# Mutating a minibinder against an L,D-TPase catalytic domain

The target was an L,D-TPase catalytic domain-containing protein.

Target sequence: MNPIPQRKIIIRRSSRQLELYDGNRLLASYPCAVGKNATPTPIGSYAVATKIMNPGGAFGSRWLGLSLPDYGIHGTNKPSSIGTQASLGCIRMHNHQVEALYNQVGVGTPVIITE

Starting binder: DIFLEFDYKNFDPDDEEEKRKFIEKYRDPFLNATDEEIEKMRKALSDDDFVMFLVHFRMYKRLIKIYDKENQ

This is the structural model for those sequences.
């Protein structure tokens, strides 16, 4: 039984989807880019560690840094890469979608990266 | 300062020409950066800009190491 819903993010590398949950309830699923085969996005259990608005450039409109150094969920200036294995390991999202995600999660939100 | 000169917002690591130029100029500064040089950046940048600097610094140091391994 899930007595109190709480938010978490699940990133599925195989389908290139980022899922936002409240408890067991799926709130949204967003397409994302993940790491290339040579620079894979690491499977594991992490958390949002930092939140930065308007990082700019290749990071687009938002940065959600993970508890794993050097990795984050962010926007993009290459929207055509979304849905593919295109990054150096970070998770790219469309800018308007990462803005929505940013407003719905906080530091400490679990981020689970799996297949 | 070479780290302040780095225009990470306009760098495309997937473009092979840009990647090669980056490796040529920044390999040694990135791989050999001292704690003192990093602290200089912390003092020069806002908190958010320093976080983004560290993200880029670490990500592109990894890019250099992968490039060097692939090219022996």
């Amino acid at each position: 039984m899930n007595p109190i819903p709480q938010r978490k993010i699940i990133i599925r590398r195989s389908s290139r989807q980022l899922e936002l949950y409240d408890g067991n309830r799926l709130l949204a699923s967003y397409p994302c880019a993940v790491g290339k085969n040579a620079t894979p996005t690491p499977i594991g259990s992490y958390a949002v560690a930092t939140k930065i608005m308007n990082p700019g450039g290749a990071f687009g409109s938002r940065w959600l840094g993970l508890s794993l150094p050097d990795y984050g969920i962010h926007g993009t200036n290459k929207p055509s890469s979304i849905g593919t294995q295109a990054s150096l390991g970070c998770i790219r999202m469309h800018n308007h979608q990462v803005e929505a995600l940013y407003n719905q999660v906080g530091v400490g939100t679990p981020v689970i990266i799996t297949e | 300062d070479i780290f302040l000169e780095f225009d990470y917002k306009n760098f495309d690591p997937d473009d092979e020409e840009e990647k090669r130029k980056f490796i040529e100029k920044y390999r040694d500064p990135f791989l050999n950066a001292t704690d003192e040089e990093i602290e200089k950046m912390r003092k020069a940048l806002s908190d958010d800009d320093f976080v983004m600097f560290l993200v880029h610094f670490r990500m592109y140091k990894r890019l250099i190491k992968i490039y060097d391994k692939e090219n022996q």

Every structure here was predicted, and every statement about binding rests on a computed assessment of those structures, with nothing measured.

## The rim and the patch around target Phe59 and Trp63

Trial 1, Y8H/Y60I/I66L, was predicted to leave binding about the same. Binder Tyr8, in a loop, had only grazed target Pro55, while Tyr60 and Ile66 on helix 3 had brushed target Leu88 and Ala38/Thr39, respectively. His8 and Ile60 lost those contacts, and Leu66 kept a light touch on Thr39. Such marginal contacts apparently mattered little, and the starting design remained the template, the best design so far.

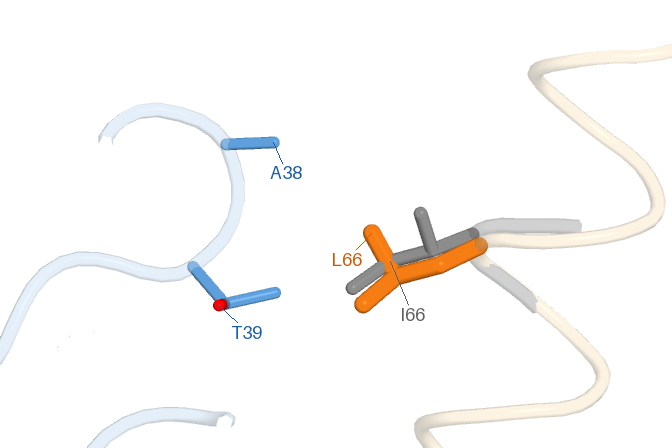
I66L beside target Ala38 and Thr39, with the old side chain gray, the new one orange and target residues blue. The close-ups each come from a single predicted structure, whose polar contacts are dashed; the description keeps to bonds found in a majority of the models.

In trial 2, Y8I/D48A/M52F was predicted to weaken binding. On helix 3, binder Asp48 had rested against target Ile52, and binder Met52 had nestled among target Ile52, Pro55, Phe59 and Trp63. The mutant could not be placed reliably on the target and was dropped. A rigid ring may fit this hydrophobic patch less well than flexible methionine, though the other two mutations could share the blame.

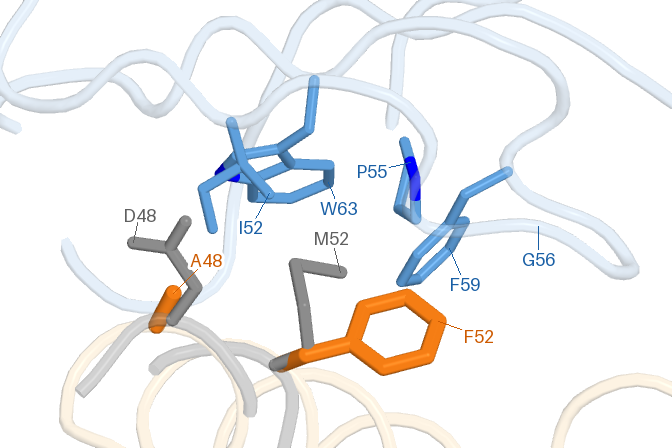
M52F and D48A with target Ile52, Pro55, Phe59 and Trp63.

## Helix 1 and the binder loop

E24K, in trial 3, made no appreciable difference to predicted binding. Neither glutamate nor lysine at this helix 1 position held a contact with the target, which probably explains why a charge reversal was tolerated. It was not kept.

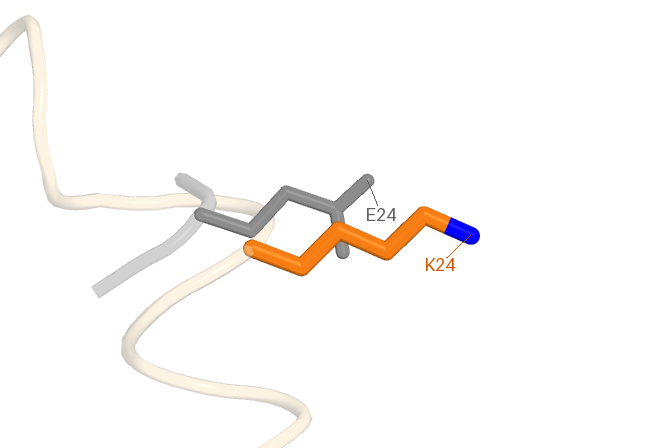
E24K, with no target residue near enough to draw.

Trial 4 made the opposite swap on helix 1, K19E, and predicted binding again held steady. This side chain also stayed clear of the target before and after, and the template stood.

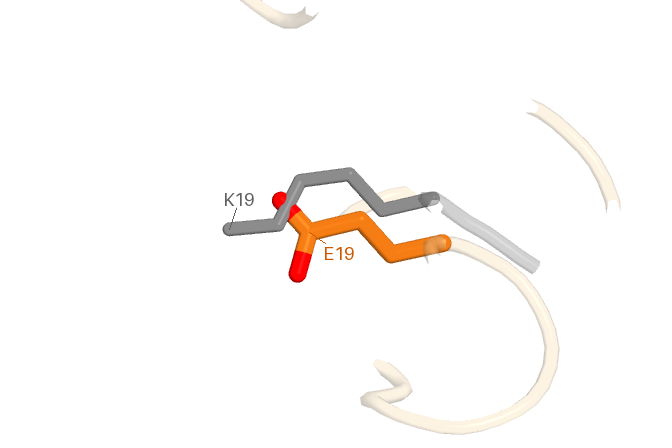
K19E, with no target residue within drawing range.

Predicted binding was essentially unchanged by Y8W/P13V in trial 5. In the binder loop, Trp8 skimmed target Pro55 just as tyrosine had, while Val13 gave up the contact that Pro13 had made with target Leu88. The larger ring added no contact, and the proline's seemed dispensable. Neither mutation was retained.

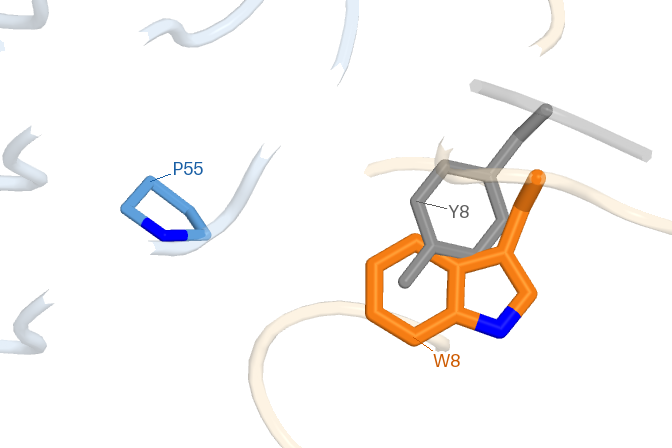
Y8W next to target Pro55.

Trial 6 paired K9E with F22W and was predicted to be neutral for binding. Binder loop residue 9 lay against target Gly57 as either lysine or glutamate, and residue 22 on helix 1 engaged nothing on the target. Charge at position 9 seemed unimportant in this template, which stayed as it was.

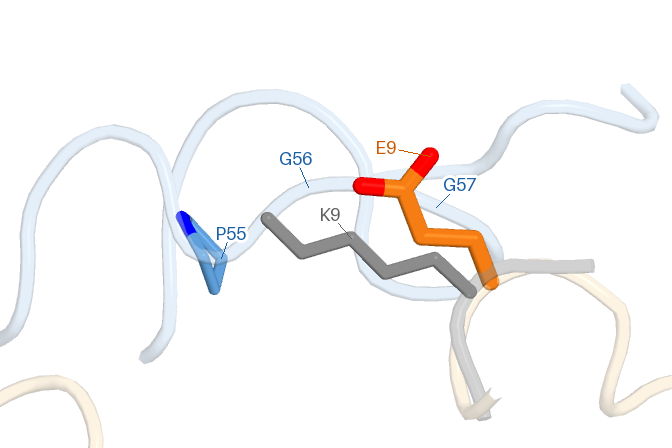
K9E alongside target Pro55, Gly56 and Gly57.

## The helix 3 face and the salt bridges

Trial 7, M52Y/M59W, was predicted to weaken binding and was discarded. Binder Met52 had occupied the hydrophobic patch, and Met59, two turns along, had spanned target Phe59 and Leu88. With both replaced, no trustworthy bound arrangement emerged. Crowding by the aromatic rings is a plausible reason, but their effects could not be separated.

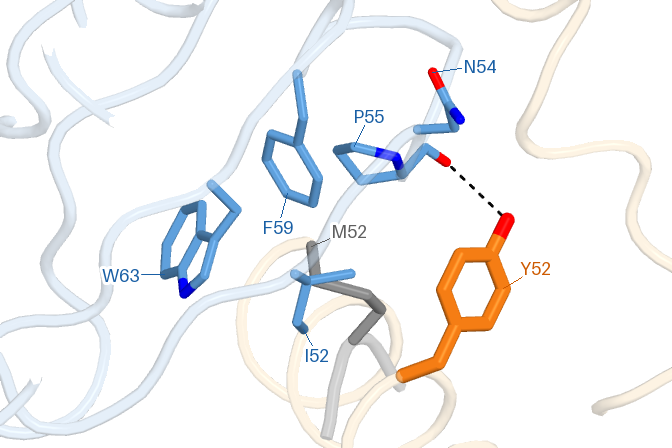
M52Y among target Ile52, Pro55, Phe59 and Trp63.

With D12K in trial 8, predicted binding hardly moved. Binder Asp12, in the loop, had formed a salt bridge with target Lys78, whereas Lys12 only brushed target Asn77. The bridge looked expendable, perhaps because binder Asp14 also paired with Lys78. The template kept its aspartate.

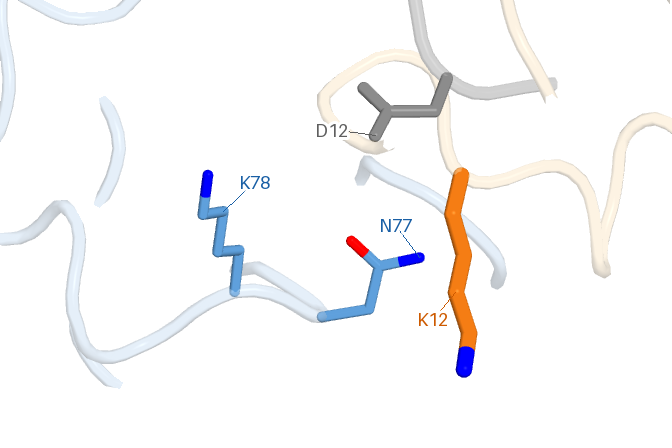
D12K near target Asn77 and Lys78.

Trial 9, M59Q, was predicted to strengthen binding and became the template. Binder Met59 had touched target Phe59 and Leu88, and Gln59 kept just the Leu88 contact. Glutamine has a similar reach but ends in an amide, which may suit a site close to polar backbone groups. The residue's own contacts did not explain the gain, however.

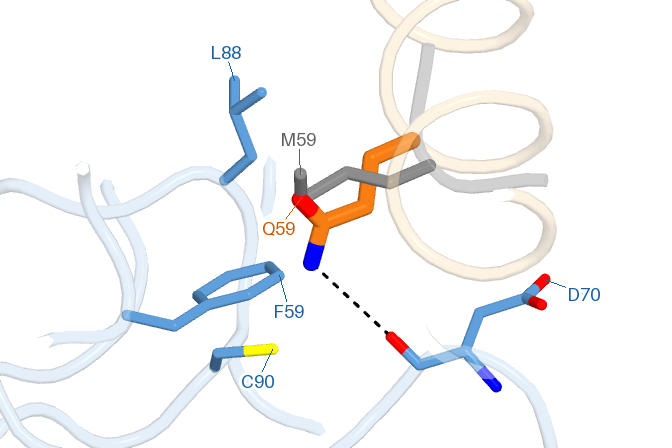
M59Q with target Phe59, Asp70, Leu88 and Cys90.

Weaker binding was predicted for D14Y/D48V/R58T in trial 10, so it was set aside. Binder Tyr14 lay against target Lys78 and Arg92 and hydrogen-bonded to the latter, replacing aspartate's salt bridges to Lys36 and Lys78. On helix 3, Val48 still met target Ile52, and Thr58 still met target Asp70 but without arginine's salt bridge. Elsewhere, binder Arg62 and Ile66 settled against target Tyr71 and Thr39, while binder Tyr60 left Leu88. The new contacts may not have repaid the lost charge pairs, though no mutation was tested alone.

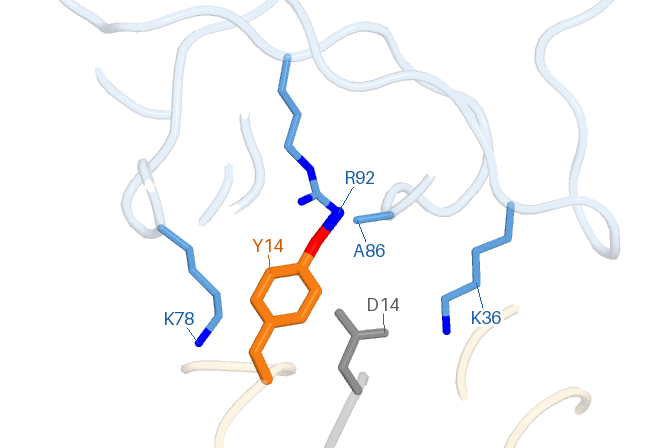
D14Y with target Lys36, Lys78 and Arg92.

M52W alone, in trial 11, was predicted to weaken binding severely and was rejected. Methionine's contacts with target Ile52, Pro55, Phe59 and Trp63 gave way to a complex too uncertain to interpret. This isolated binder position 52, and since all three designs with an aromatic there lost a reliable placement, the patch probably needs a slim, flexible side chain.

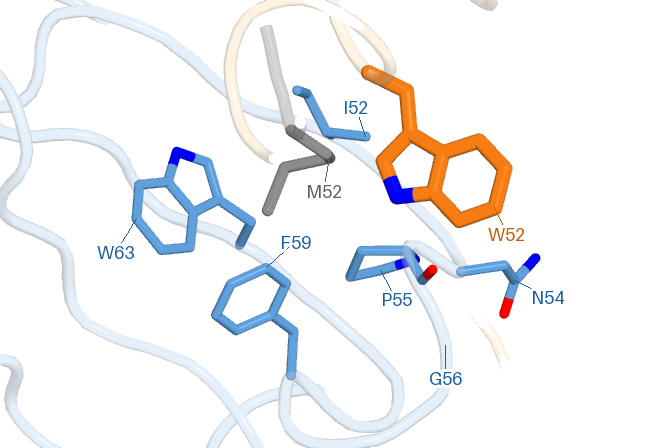
M52W amid target Ile52, Pro55, Phe59 and Trp63.

Trial 12, Y8F, had no clear effect on predicted binding and was not adopted. In this template, binder loop residue 8 made no lasting contact with the target, with or without its hydroxyl.

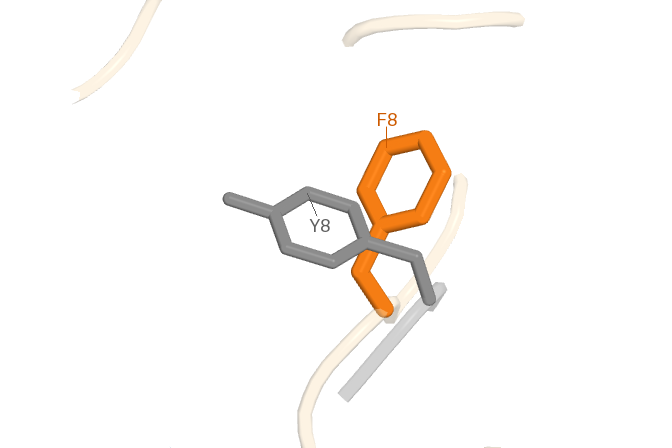
Y8F, with no target residue close enough to show.

In trial 13, V55I/R58H/R62W was predicted to weaken binding sharply. Binder Val55 had sat against target Phe59 and Trp63, Arg58 had paired with target Asp70, and Arg62 had hydrogen-bonded to target Tyr71 and the Leu88 backbone. The mutant had no dependable docked position and went no further. Extra bulk, lost polar bonds or both could have been responsible.

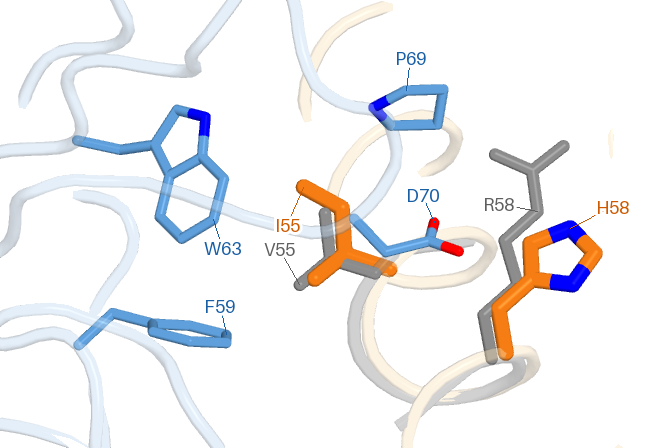
V55I and R58H with target Phe59, Trp63, Pro69 and Asp70.

## The target loops around Ala38 and Ala58

Trial 14, H56A/I66L, was predicted to strengthen binding, and both helix 3 mutations were carried forward. Binder His56 had leaned on target Phe59, which Ala56 only grazed, while Leu66 made firmer contact with target Ala38 than isoleucine had. Binder Lys9 gained a main-chain hydrogen bond with the backbone of target Ala58, and binder Leu63 met target Leu88. Removing the histidine ring may have let the binder loop settle closer. I66L had appeared in trial 1 without a gain, but in different company, so the credit remained unassigned.

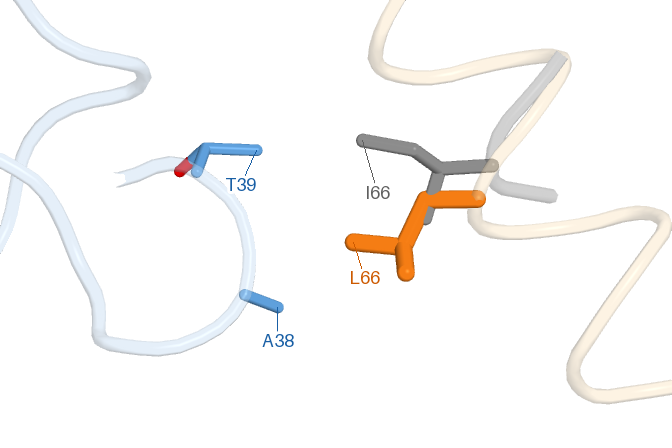
I66L by target Ala38 and Thr39.

Y8F/D47K/L66I, in trial 15, was predicted to strengthen binding further and gave the next template. Binder Phe8 now reached target Phe59, an aromatic pairing absent in trial 12, while binder Val55 lost its contact with that ring. Residue 47 on helix 3 stayed off the target, and the restored Ile66 only skimmed target Ala38 and Thr39. Perhaps Ala56 had made room for Phe8, although this trial did not isolate that mutation.

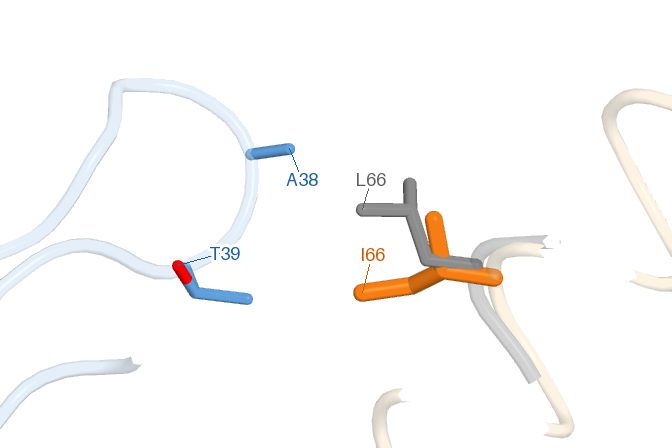
L66I by target Ala38 and Thr39.

Trial 16 tested Q59M/Y60R, which was predicted to weaken binding. By now binder Gln59 hydrogen-bonded to the backbone of target Asp70 as well as touching Leu88. Met59 touched target Leu88 and Cys90 but could not supply that bond, and Arg60 lost tyrosine's contact with Leu88. The salt bridge from binder Asp14 to target Lys78 also disappeared. The result fitted the preference for glutamine in trial 9, though Y60R may have contributed, and neither was kept.

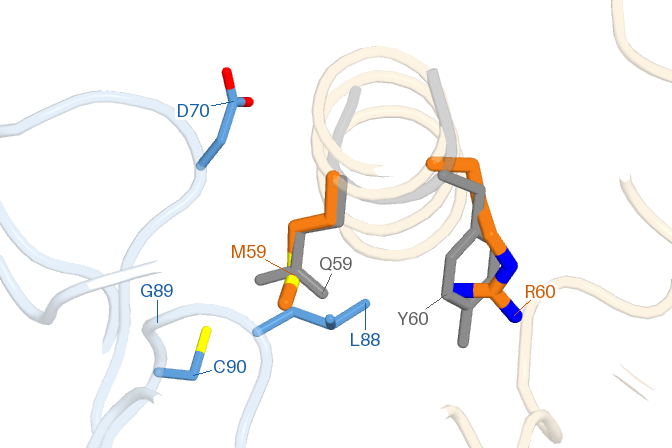
Q59M and Y60R with target Asp70, Leu88, Gly89 and Cys90.

K9E returned alone in trial 17 and was predicted to weaken binding greatly. Binder Lys9 had lain along target Pro55, hydrogen-bonded to its backbone and shared a main-chain bond with target Ala58. Glu9 instead bonded to the backbone of target Gly57. Binder Asp14 switched from target Lys78 to Arg92, and binder Val55 and Ala56 closed on target Phe59, suggesting a shifted pose. A mutation tolerated in trial 6 had become costly, probably because lysine now had specific interactions to lose. The template retained Lys9.

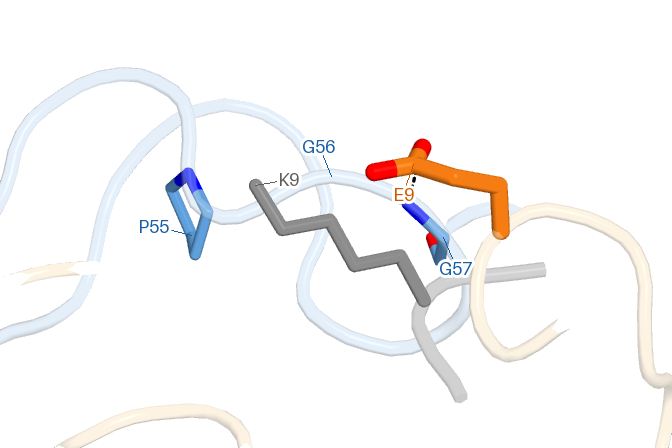
K9E near target Pro55, Gly56 and Gly57, with the old binder overlaid on the new pose.

In trial 18, R62M was predicted to strengthen binding and was kept. Binder Arg62 no longer made its earlier hydrogen bonds and merely brushed target Tyr71 and Leu88, whereas Met62 rested against target Thr39. Binder Lys9 and Val55 picked up contact with target Phe59. Binder Arg58 traded its salt bridge with target Asp70 for a hydrogen bond to that residue's backbone, while Gln59 lost its own bond there. A neutral chain plausibly suited this spot better than a charge without a partner.

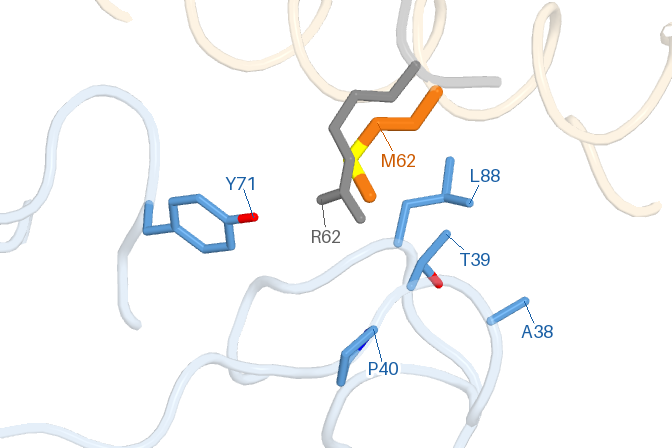
R62M with target Ala38, Thr39, Tyr71 and Leu88.

## The whole interface

The best design came from trial 18. It carried Y8F/D47K/H56A/M59Q/R62M and was predicted to bind far more strongly than the start, with a confidently modelled interface.

Final binder: DIFLEFDFKNFDPDDEEEKRKFIEKYRDPFLNATDEEIEKMRKALSKDDFVMFLVAFRQYKMLIKIYDKENQ

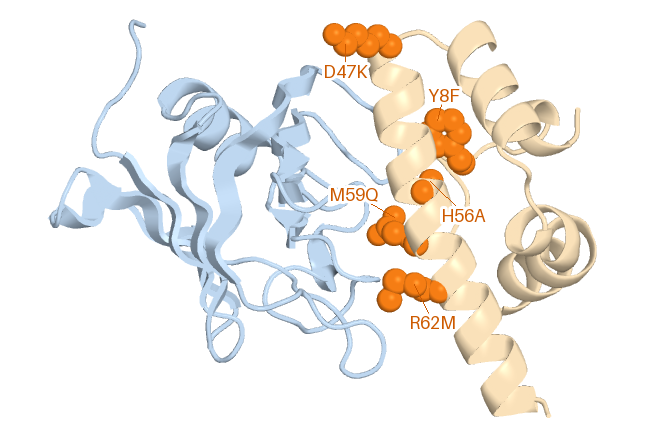
The final complex, with the target pale blue, the binder pale orange and side chains that differ from the start as orange spheres.

The predictions favored a helix covering target Ile52, Pro55, Phe59 and Trp63 with modestly sized hydrophobic side chains: binder Val51, Val55 and especially the flexible Met52. Farther along, they favored polar Gln59 against target Leu88 and neutral Met62 against target Thr39. The best design also had binder Tyr60 on Leu88, Ile66 on target Ala38, and the long Arg58 hydrogen-bonding to target Tyr71 and the Asp70 and Leu88 backbones.

In the binder loop, the favored arrangement placed Lys9 along target Pro55 and Ala58, and Phe8 on target Phe59, perhaps helped by a small residue at binder position 56. Binder Asp12 and Asp14 paired with the target's lysines, though Asp12 looked replaceable early on.

The predictions argued against aromatics at binder position 52 and against glutamate at 9 once the loop had engaged. Less directly, they disfavored combinations that removed Asp14 or Arg58 or added bulk at 55, 59 or 62. Charge swaps on helix 1, away from the target, offered no predicted benefit.